# Mutating a minibinder against a bS18 acetyltransferase

The target was the [ribosomal protein bS18]-alanine N-acetyltransferase from Mucispirillum.

Target sequence: MIRKASLDDLNDIYNIEVSSFDTPWEKASIEVEFYKDYANIYVYEIDKKVAAYIITWLLGAEAELITIAVDEDWRRQGIGKALFAYMRTLYGENIIWHLEVACDNENAIRMYKGFGFEITSTIANYYGDNKNAYRMILSPNNNL

Starting minibinder: RDEVLTPEEARQAAEAFFREAESLLEVLKGADENTNEFDVDVAFDDIMYYYKQLDRNADLLSEELREELLEIGREVRSAYRQFLAKRRGPATRQ

Predicted structure:
């Protein structure tokens, strides 16, 4: 069941973040997103437990996929794809989506390509310490 | 929240947007570990407020102004995301 997150979900979201990433965001960084009026946070709930979350921004006809994570116990069941598809339905089909991802994050890049994103450029030193990012875009007319 | 601006109100919002966006971009060009993240967050949120008002009232803007709005809006968002990424690290999976 996909639903809008509330601050009551913050600890569950943070637990997924910490268990999912070598360099997790701090809880305060996630909490700030609840107060941005252009940000939307949704969770995938299974048996009253948060199995995944997504954070996106919507600004005019453009959206940013800020982060998505699926709890280790529920991975490879299409949950991440379902969450992203839900946000696409929520925002509408005429939205251009953007994201940045570390160039060495092969699993995330593969997942985003599965969502329909394509790499469009490389941003040097995006993360500092000579760590580059790919910029990926999903456009409404991408299937031409 | 679906307020329609007058042409004069739209012009004033555009001037505020571009002024504040240029100011934040200069701050972000010089940003380091001492830069106050809260101040950057507040400035970015204020700029996005004007951006959303102008987008909702795009029919009051010239084509040139609409193009500039989109271009500068993308630039500010990109600079802000890079600022956050350098301070928070990548949200990546292996």
């Amino acid at each position: 069941m996909i639903r809008k997150a509330s601050l009551d979900d913050l600890n569950d979201i943070y637990n997924i973040e910490v268990s999912s990433f070598d360099t997790p965001w701090e809880k305060a960084s996630i909490e700030v997103e609840f107060y941005k009026d252009y940000a939307n946070i949704y969770v995938y709930e299974i048996d009253k437990k948060v199995a995944a979350y997504i954070i996106t921004w919507l600004l005019g006809a453009e959206a940013e996929l800020i982060t998505i994570a699926v709890d280790e116990d529920w991975r490879r069941q299409g949950i991440g794809k379902a969450l992203f598809a839900y946000m696409r339905t929520l925002y509408g089909e005429n939205i251009i989506w953007h994201l940045e991802v570390a160039c060495d994050n092969e699993n995330a890049i593969r997942m985003y390509k599965g969502f329909g994103f394509e790499i469009t450029s490389t941003i040097a030193n995006y993360y500092g310490d000579n760590k580059n990012a790919y910029r990926m875009i999903l456009s409404p007319n991408n299937n031409l | 929240r679906d307020e329609v601006l007058t042409p004069e109100e739209a012009r004033q919002a555009a001037e505020a947007f571009f002024r504040e966006a240029e100011s934040l971009l200069e701050v972000l060009k010089g940003a380091d570990e001492n830069t106050n993240e809260f101040d950057v967050d507040v400035a970015f949120d204020d700029i996005m407020y004007y951006y959303k008002q102008l987008d909702r009232n795009a029919d009051l803007l010239s084509e040139e102004l609409r193009e500039e709005l989109l271009e500068i809006g993308r630039e500010v968002r990109s600079a802000y995301r890079q600022f956050l990424a350098k301070r928070r690290g990548p949200a990546t999976r292996q």

Every structure and outcome here was computed, and none was tested at the bench.

## Design 1: Asp55 to Tyr, Ser78 to Leu

Mutating the binder's Asp55 to Tyr and Ser78 to Leu gave a design that ranked better and became the parent sequence, the base for further mutations. In helix 2, Asp55 had only grazed target Gly60, whereas tyrosine lay against Gly60 and Ala61 and hydrogen-bonded to the Ala61 backbone. In helix 3, position 78 traded a hydrogen bond with target Arg135 for packing against Glu100 and Ile123. Both larger side chains probably buried more surface, though their contributions could not be separated.

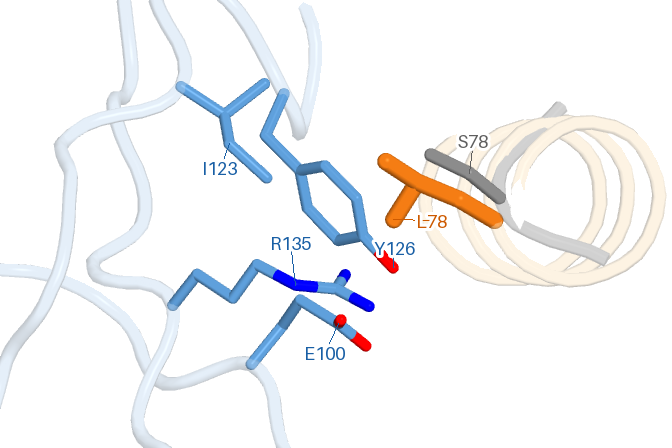
Ser78 to Leu near Glu100, Ile123 and Arg135, with the old side chain gray, the new one orange and target residues blue. The close-ups each come from a single predicted structure, whose polar contacts are dashed; a bond that most other predictions lack is treated as absent in the text.

## Design 2: Leu78 to Val, Ala85 to Gly, Arg93 to Ala

With Leu78 to Val, Ala85 to Gly and Arg93 to Ala, the binder ranked worse. Valine hardly reached target Glu100 and Ile123, and glycine lost alanine's fit against target Tyr126 and Tyr127. In the binder's tail, Arg93 had packed against target Phe21, Ile68 and Ala108 and hydrogen-bonded to Thr67 and the Ile68 backbone; alanine made only glancing contact. Any of these truncations could have contributed.

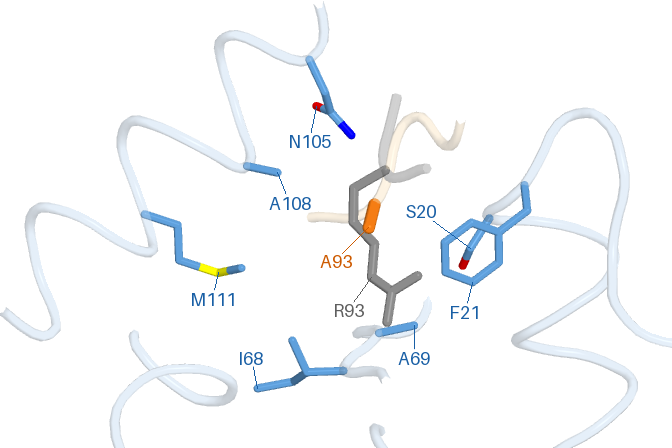
Arg93 to Ala near target Phe21, Ile68 and Ala108.

## Design 3: Phe44 to Met, Arg81 to Phe, Arg93 to Met

Phe44 to Met, Arg81 to Phe and Arg93 to Met together ranked worse than the parent sequence. In helix 2, Met44 kept contact with target Trp57 but lost Tyr38, while Met93 moved to target Ser20 and Arg75. Phe81, in helix 3, still packed against target Trp57 and Glu64 but could not form arginine's salt bridges to Glu64 and Glu100. Leaving those acids without their partner was a plausible cost.

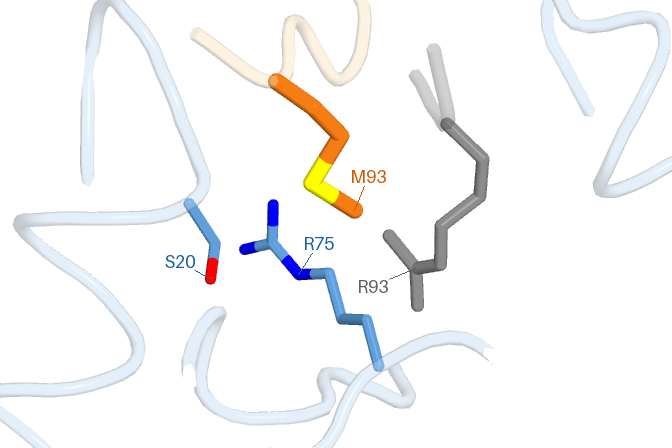
Arg93 to Met near target Ser20 and Arg75, with the old binder overlaid on the new pose.

## Design 4: Leu84 to Met, Arg93 to His

The ranking held about steady for Leu84 to Met with Arg93 to His. Met84, in helix 3, added target Trp25 to its existing contact with Trp57. His93 abandoned arginine's partners and hydrogen-bonded to the backbone of target Ser20. Unless the changes offset each other, Arg93's contacts were dispensable.

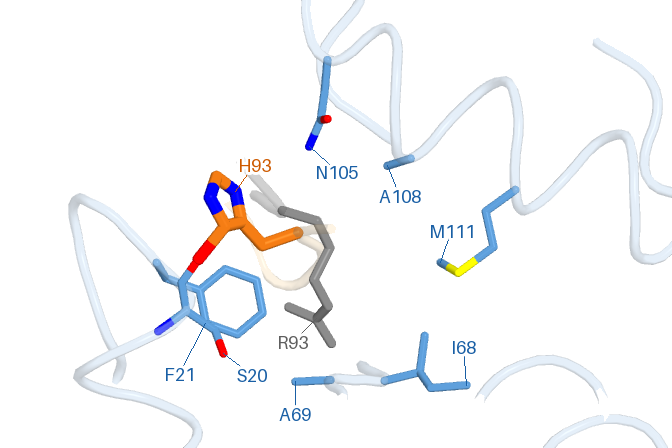
Arg93 to His near target Ser20, Phe21 and Ile68.

## Design 5: Val4 to Pro, Lys52 to Arg, Arg81 to Lys

The combination of Val4 to Pro, Lys52 to Arg and Arg81 to Lys ranked better and became the new parent sequence. Position 4, in a loop, had no lasting target contact either way. In helix 2, Arg52 replaced a salt bridge to target Asp37 with packing against Asp37 and Tyr38, and stayed on Leu59.

Lys81 preserved the salt bridges to target Glu64 and Glu100 without arginine's close approach to the positive Arg135. Reduced repulsion and broader packing may both have helped, but no mutation was tried alone.

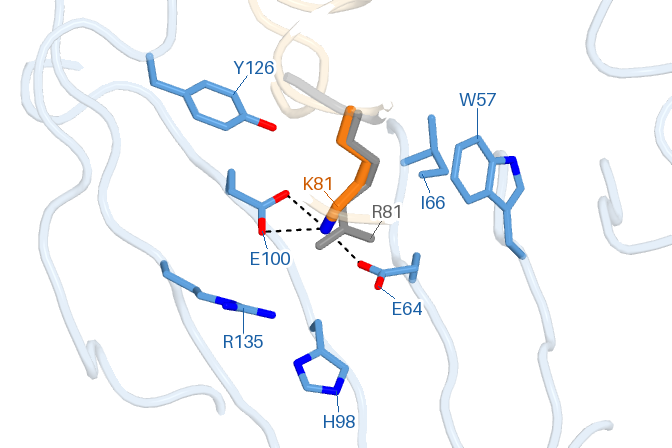
Arg81 to Lys among target Trp57, Glu64, Glu100 and Arg135.

## Design 6: Arg74 to Gly, Gln82 to Asp, Arg88 to Tyr

Three helix 3 mutations, Arg74 to Gly, Gln82 to Asp and Arg88 to Tyr, ranked far worse. Gly74 lost the salt bridge to target Glu62. Tyr88 still packed against target Trp25 and Ser29 but lost the bridge to Glu33, while Asp82 stayed on target Tyr126. The binder shed positive charge beside acidic residues, and glycine may also have loosened the helix.

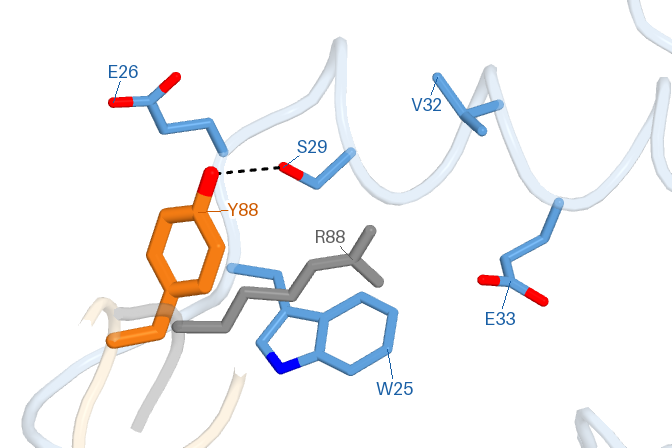
Arg88 to Tyr near target Trp25, Ser29 and Glu33.

## Design 7: Lys86 to Arg, Gly89 to Glu, Thr92 to Gln

Lys86 to Arg, Gly89 to Glu and Thr92 to Gln left the ranking about the same. Lys86, late in helix 3, had rested on target Tyr126 and Tyr127; arginine kept Tyr127 and hydrogen-bonded to the backbone of Asn125 and Tyr126. In the tail, position 89 swapped a backbone hydrogen bond with target Trp25 for contact with Thr23, and position 92 remained peripheral.

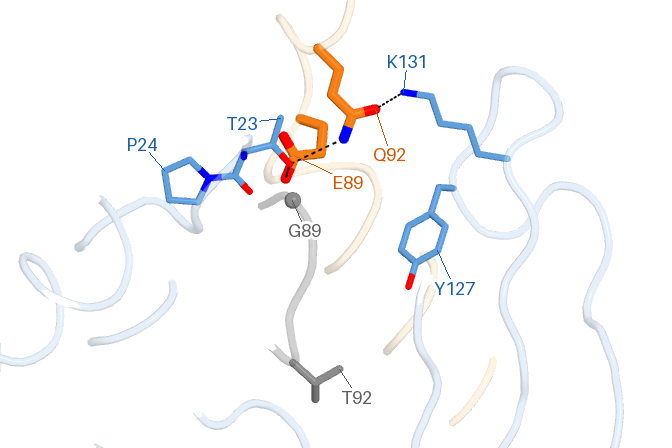
Thr92 to Gln and Gly89 to Glu near target Thr23 and Tyr127, with the old binder overlaid on the new pose.

## Design 8: Lys29 to Arg, Leu65 to Glu, Lys86 to Arg

A design carrying Lys29 to Arg, Leu65 to Glu and Lys86 to Arg ranked level with the parent sequence. Binder positions 29 and 65, in helices 1 and 3, stayed clear of the target. Arg86 again bonded to the backbone of target Asn125 and Tyr126, perhaps only compensating for the lost packing on Tyr126.

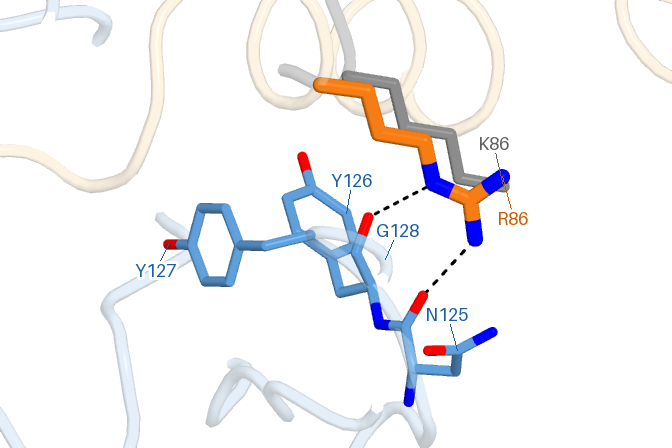
Lys86 to Arg beside target Asn125, Tyr126 and Tyr127.

## Design 9: Arg11 to Ala, Lys86 to Arg, Gly89 to Glu

Arg11 to Ala, Lys86 to Arg and Gly89 to Glu ranked about the same. Position 11, in helix 1, lay outside the interface. Arg86 repeated its hydrogen bonds, and Glu89 made a backbone hydrogen bond with target Thr23 in place of Trp25. Meanwhile, the binder's Pro90 left target Tyr127, so the tail seemed mostly to exchange contacts.

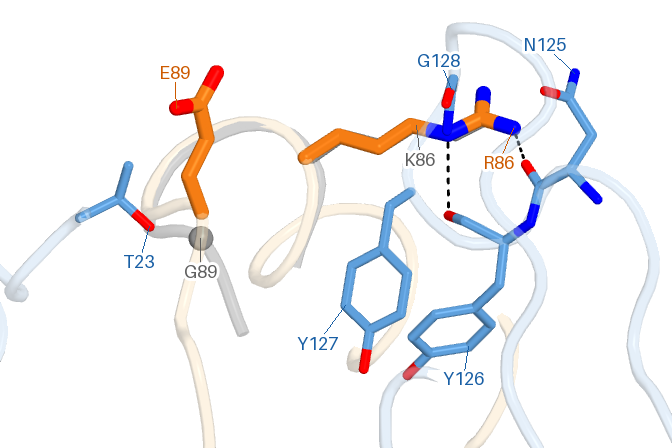
Lys86 to Arg and Gly89 to Glu near target Thr23, Asn125 and Tyr126.

## Design 10: Glu37 to Ala, Lys86 to Arg

Pairing Glu37 to Ala with Lys86 to Arg barely moved the ranking. Binder position 37, in helix 2, had no consistent target partner, and Arg86 bonded as before. The pose shifted, with Lys81 gaining packing against target Ile66 and Glu100 while Tyr55 left target Ala61. Arginine's extra hydrogen bonds had brought no clear benefit in any of these combinations.

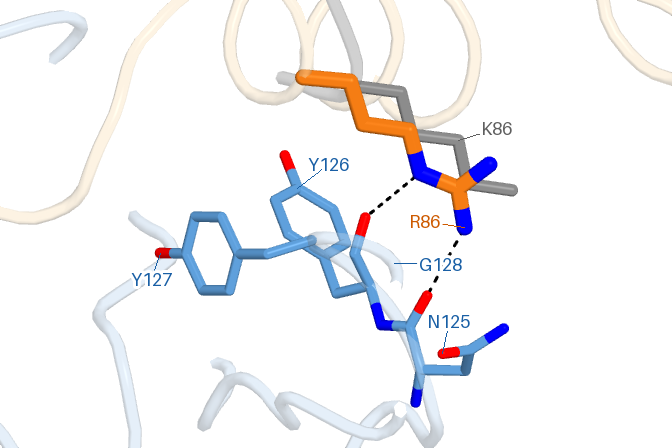
Lys86 to Arg beside target Asn125 through Gly128.

## Design 11: Arg74 to Glu, Ala85 to Lys

With Arg74 to Glu and Ala85 to Lys, the design ranked far worse. The charge reversal at 74 replaced the salt bridge to target Glu62 with one to Arg135. Lys85 still touched target Tyr126 and Tyr127, but the pose shifted and the binder's Lys86 slipped off Tyr126. Losing the Glu62 pairing, or crowding the tyrosines with a long charged side chain, could have explained the drop.

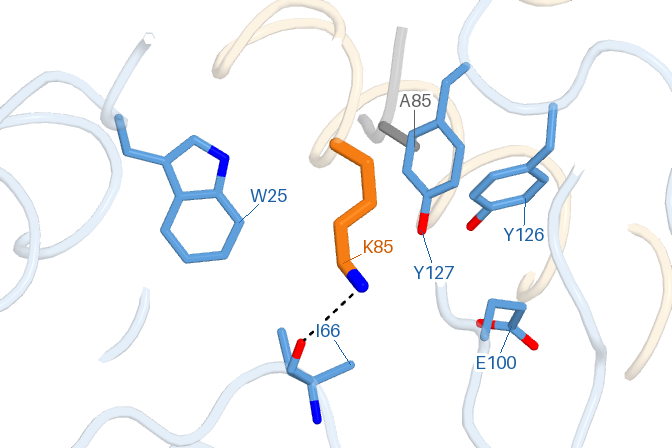
Ala85 to Lys near target Trp25, Tyr126 and Tyr127.

## Design 12: Arg77 to Ala, Gln82 to Asn

Arg77 to Ala and Gln82 to Asn, both in helix 3, ranked about even with the parent sequence. Alanine gave up salt bridges to target Glu62 and Glu64 and most of the contact with Leu59. Asn82 stayed on target Tyr126 and added a backbone hydrogen bond, while the binder's Tyr51 reached target Gly60. Either such gains compensated, or Arg77's bridges mattered less than their appearance suggested.

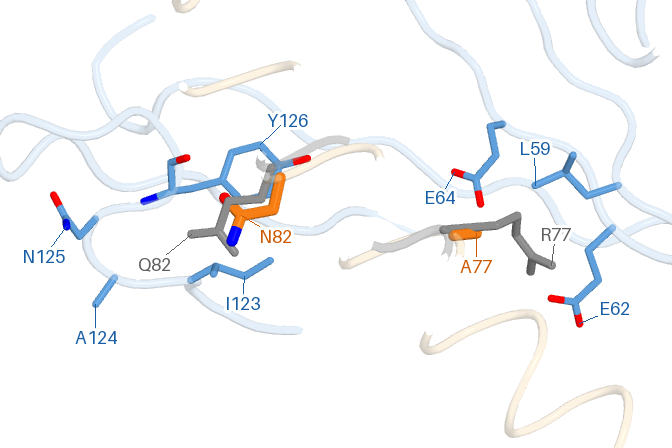
Arg77 to Ala and Gln82 to Asn near target Leu59, Glu62, Glu64 and Tyr126.

## Design 13: Leu78 to His, Gly89 to Val

The ranking was essentially unchanged by Leu78 to His with Gly89 to Val. Histidine packed against target Arg135 instead of Glu100 and Ile123, and Val89 rested on target Trp25 in place of glycine's backbone hydrogen bond. Position 78 apparently accepted another side chain large enough to reach the target.

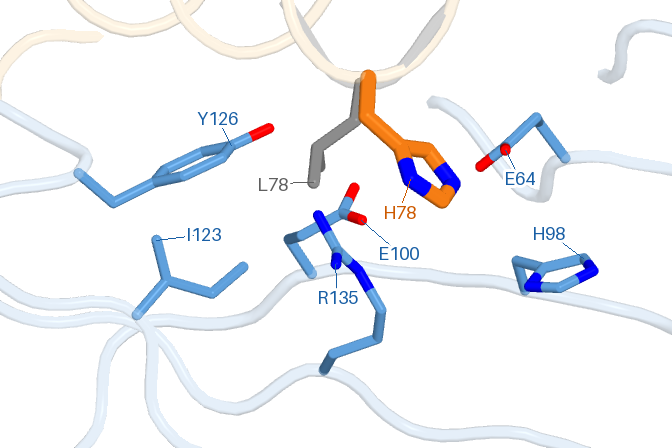
Leu78 to His near target Glu100, Ile123 and Arg135.

## Design 14: Tyr51 to Asp, Arg74 to Leu, Arg77 to Tyr

Combining Tyr51 to Asp, Arg74 to Leu and Arg77 to Tyr ranked far worse. Asp51, in helix 2, no longer covered target Leu59, and Leu74 lost target Glu62. Tyr77 packed against target Trp57, Leu59 and Glu64 and hydrogen-bonded to Glu64, but supplied no charge. With both arginines gone, Glu62 had lost its salt-bridge partners, which may have compounded the thinner packing on Leu59.

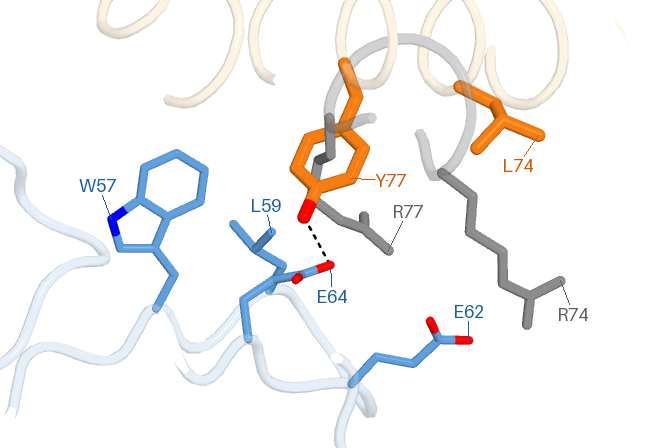
Arg77 to Tyr and Arg74 to Leu near target Trp57, Leu59, Glu62 and Glu64.

## Design 15: Met48 to Leu, Arg77 to His, Gln82 to Leu

Met48 to Leu, Arg77 to His and Gln82 to Leu ranked far below the parent sequence. Leu48, in helix 2, kept target Tyr38 and Leu59, and Leu82 kept target Tyr126. His77 stayed on Leu59 without arginine's salt bridges, but alanine had been tolerated there, so that loss was an incomplete explanation. Disturbed helix 2 packing may have mattered: binder Phe44, Asp45 and Tyr51 lost interactions with target Trp57, Tyr38 and Leu59, respectively.

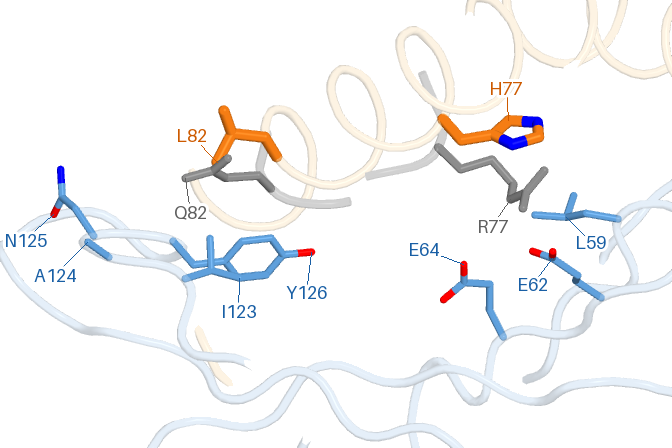
Arg77 to His and Gln82 to Leu near target Leu59, Glu62, Glu64 and Tyr126.

## Design 16: Lys86 to Gly, Arg93 to Lys

Lys86 to Gly with Arg93 to Lys ranked much like the parent sequence. Glycine lost the packing on target Tyr126 and Tyr127, suggesting that this lysine contributed little. Arg93 only skimmed the target in this parent sequence, and Lys93 likewise just brushed target Ser20 and Asn105.

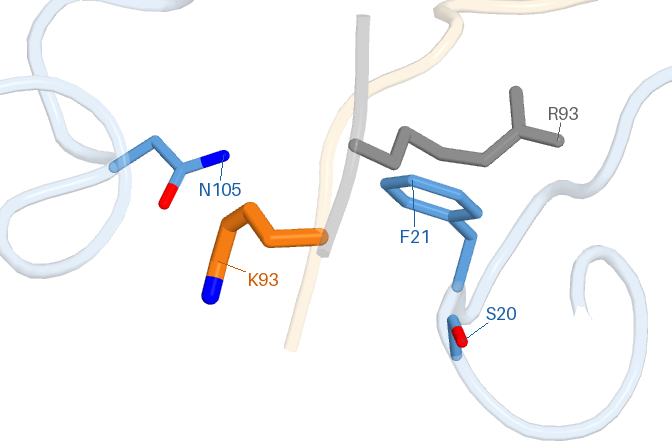
Arg93 to Lys near target Ser20, Phe21 and Asn105, with the old binder overlaid on the new pose.

## Design 17: Phe44 to Gln, Gln94 to Glu

Phe44 to Gln and Gln94 to Glu produced no clear change in rank. Gln44 stayed against target Trp57 and replaced ring packing on Tyr38 with hydrogen bonds to Lys36 and Tyr38. The terminal Glu94 let go of target Val70, and the pose shifted. Polar contacts seemed able to substitute for some aromatic packing at 44.

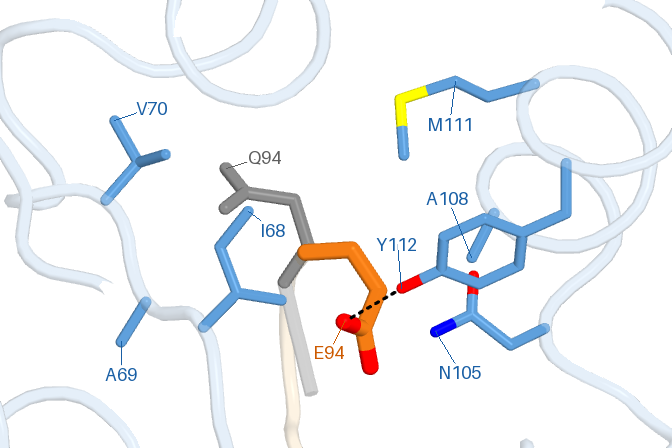
Gln94 to Glu near target Ile68, Ala69 and Val70.

## Design 18: Arg77 to Pro, Tyr80 to Thr

The design with Arg77 to Pro and Tyr80 to Thr ranked far worse. Pro77 touched target Leu59 but made no salt bridges, and Thr80 lost tyrosine's packing on target Trp57 and hydrogen bond to Lys36. Proline lacks the backbone NH that a helix needs, so distortion of helix 3 was a plausible cause alongside the missing aromatic ring.

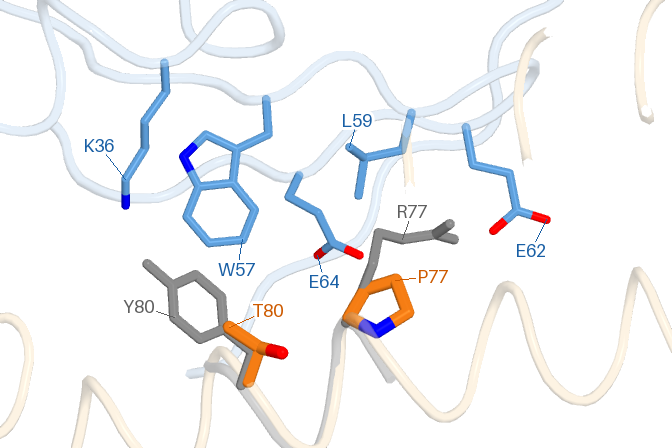
Arg77 to Pro and Tyr80 to Thr near target Lys36, Trp57, Leu59 and Glu64.

## Design 19: Asp41 to Met, Arg52 to Met

Asp41 to Met and Arg52 to Met, both in helix 2, ranked on a par with the parent sequence. Met41 packed against target Val32, which aspartate had scarcely reached. Met52 kept target Leu59 and exchanged Asp37 and Tyr38 for Gly60. Elsewhere, the binder's Tyr80 and Leu84 lost interactions with target Lys36 and Trp57, respectively, possibly cancelling any gain.

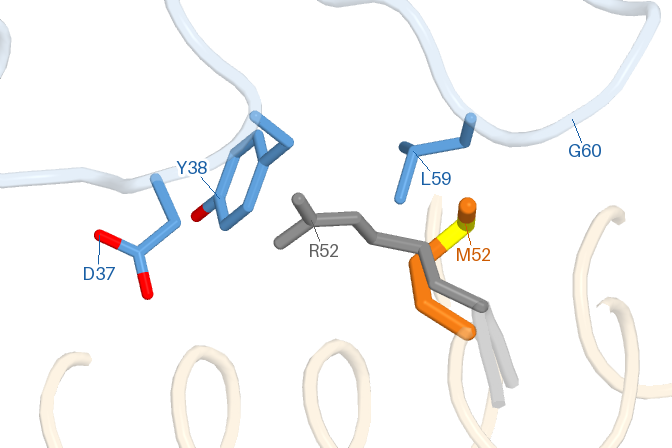
Arg52 to Met near target Asp37, Tyr38, Leu59 and Gly60.

## The final design and what the target wants

Design 5 was the best overall, ranking far better than the start with a confidently predicted interface. It carried Val4 to Pro, Lys52 to Arg, Asp55 to Tyr, Ser78 to Leu and Arg81 to Lys.

Final sequence: RDEPLTPEEARQAAEAFFREAESLLEVLKGADENTNEFDVDVAFDDIMYYYRQLYRNADLLSEELREELLEIGREVRLAYKQFLAKRRGPATRQ

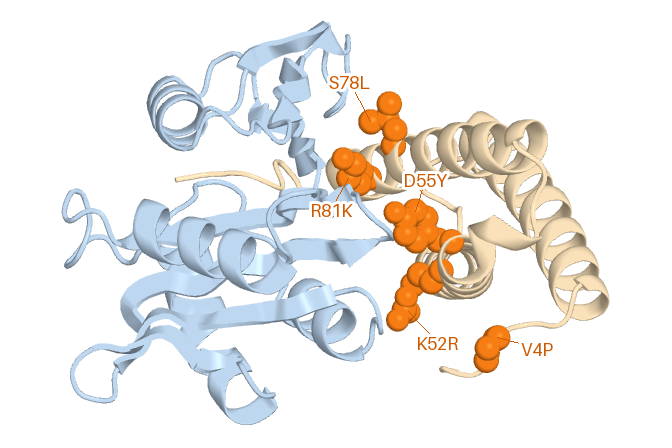
The final complex, with the target pale blue, the binder pale orange and the side chains that differ from the start as orange spheres.

The predictions favored a binder whose helices 2 and 3 covered target Tyr38, Trp57 and Leu59 with large side chains, notably Met48, Tyr51 and Tyr80. The best design extended this packing with Tyr55 on target Gly60 and Ala61 and Leu78 on target Ile123, and kept a small alanine at 85 against target Tyr126 and Tyr127.

They also favored positive charge facing the target's acids: Arg74 at Glu62, and Lys81 between Glu64 and Glu100, clear of Arg135. Every design that replaced Arg74 ranked far worse, although each carried other mutations. Arg88 paired with target Glu33, but that bridge could disappear without a clear penalty, as could those of Arg77. Binder positions 44, 52, 86 and the tail tolerated some variation, and extra hydrogen bonds from 86 brought no clear gain.

With the caution that mutations always came in groups, the predictions argued against removing the positive charge at 74 or 81, stripping the aromatic rings from 51 or 80, replacing Ala85 with glycine or lysine, and placing proline within helix 3.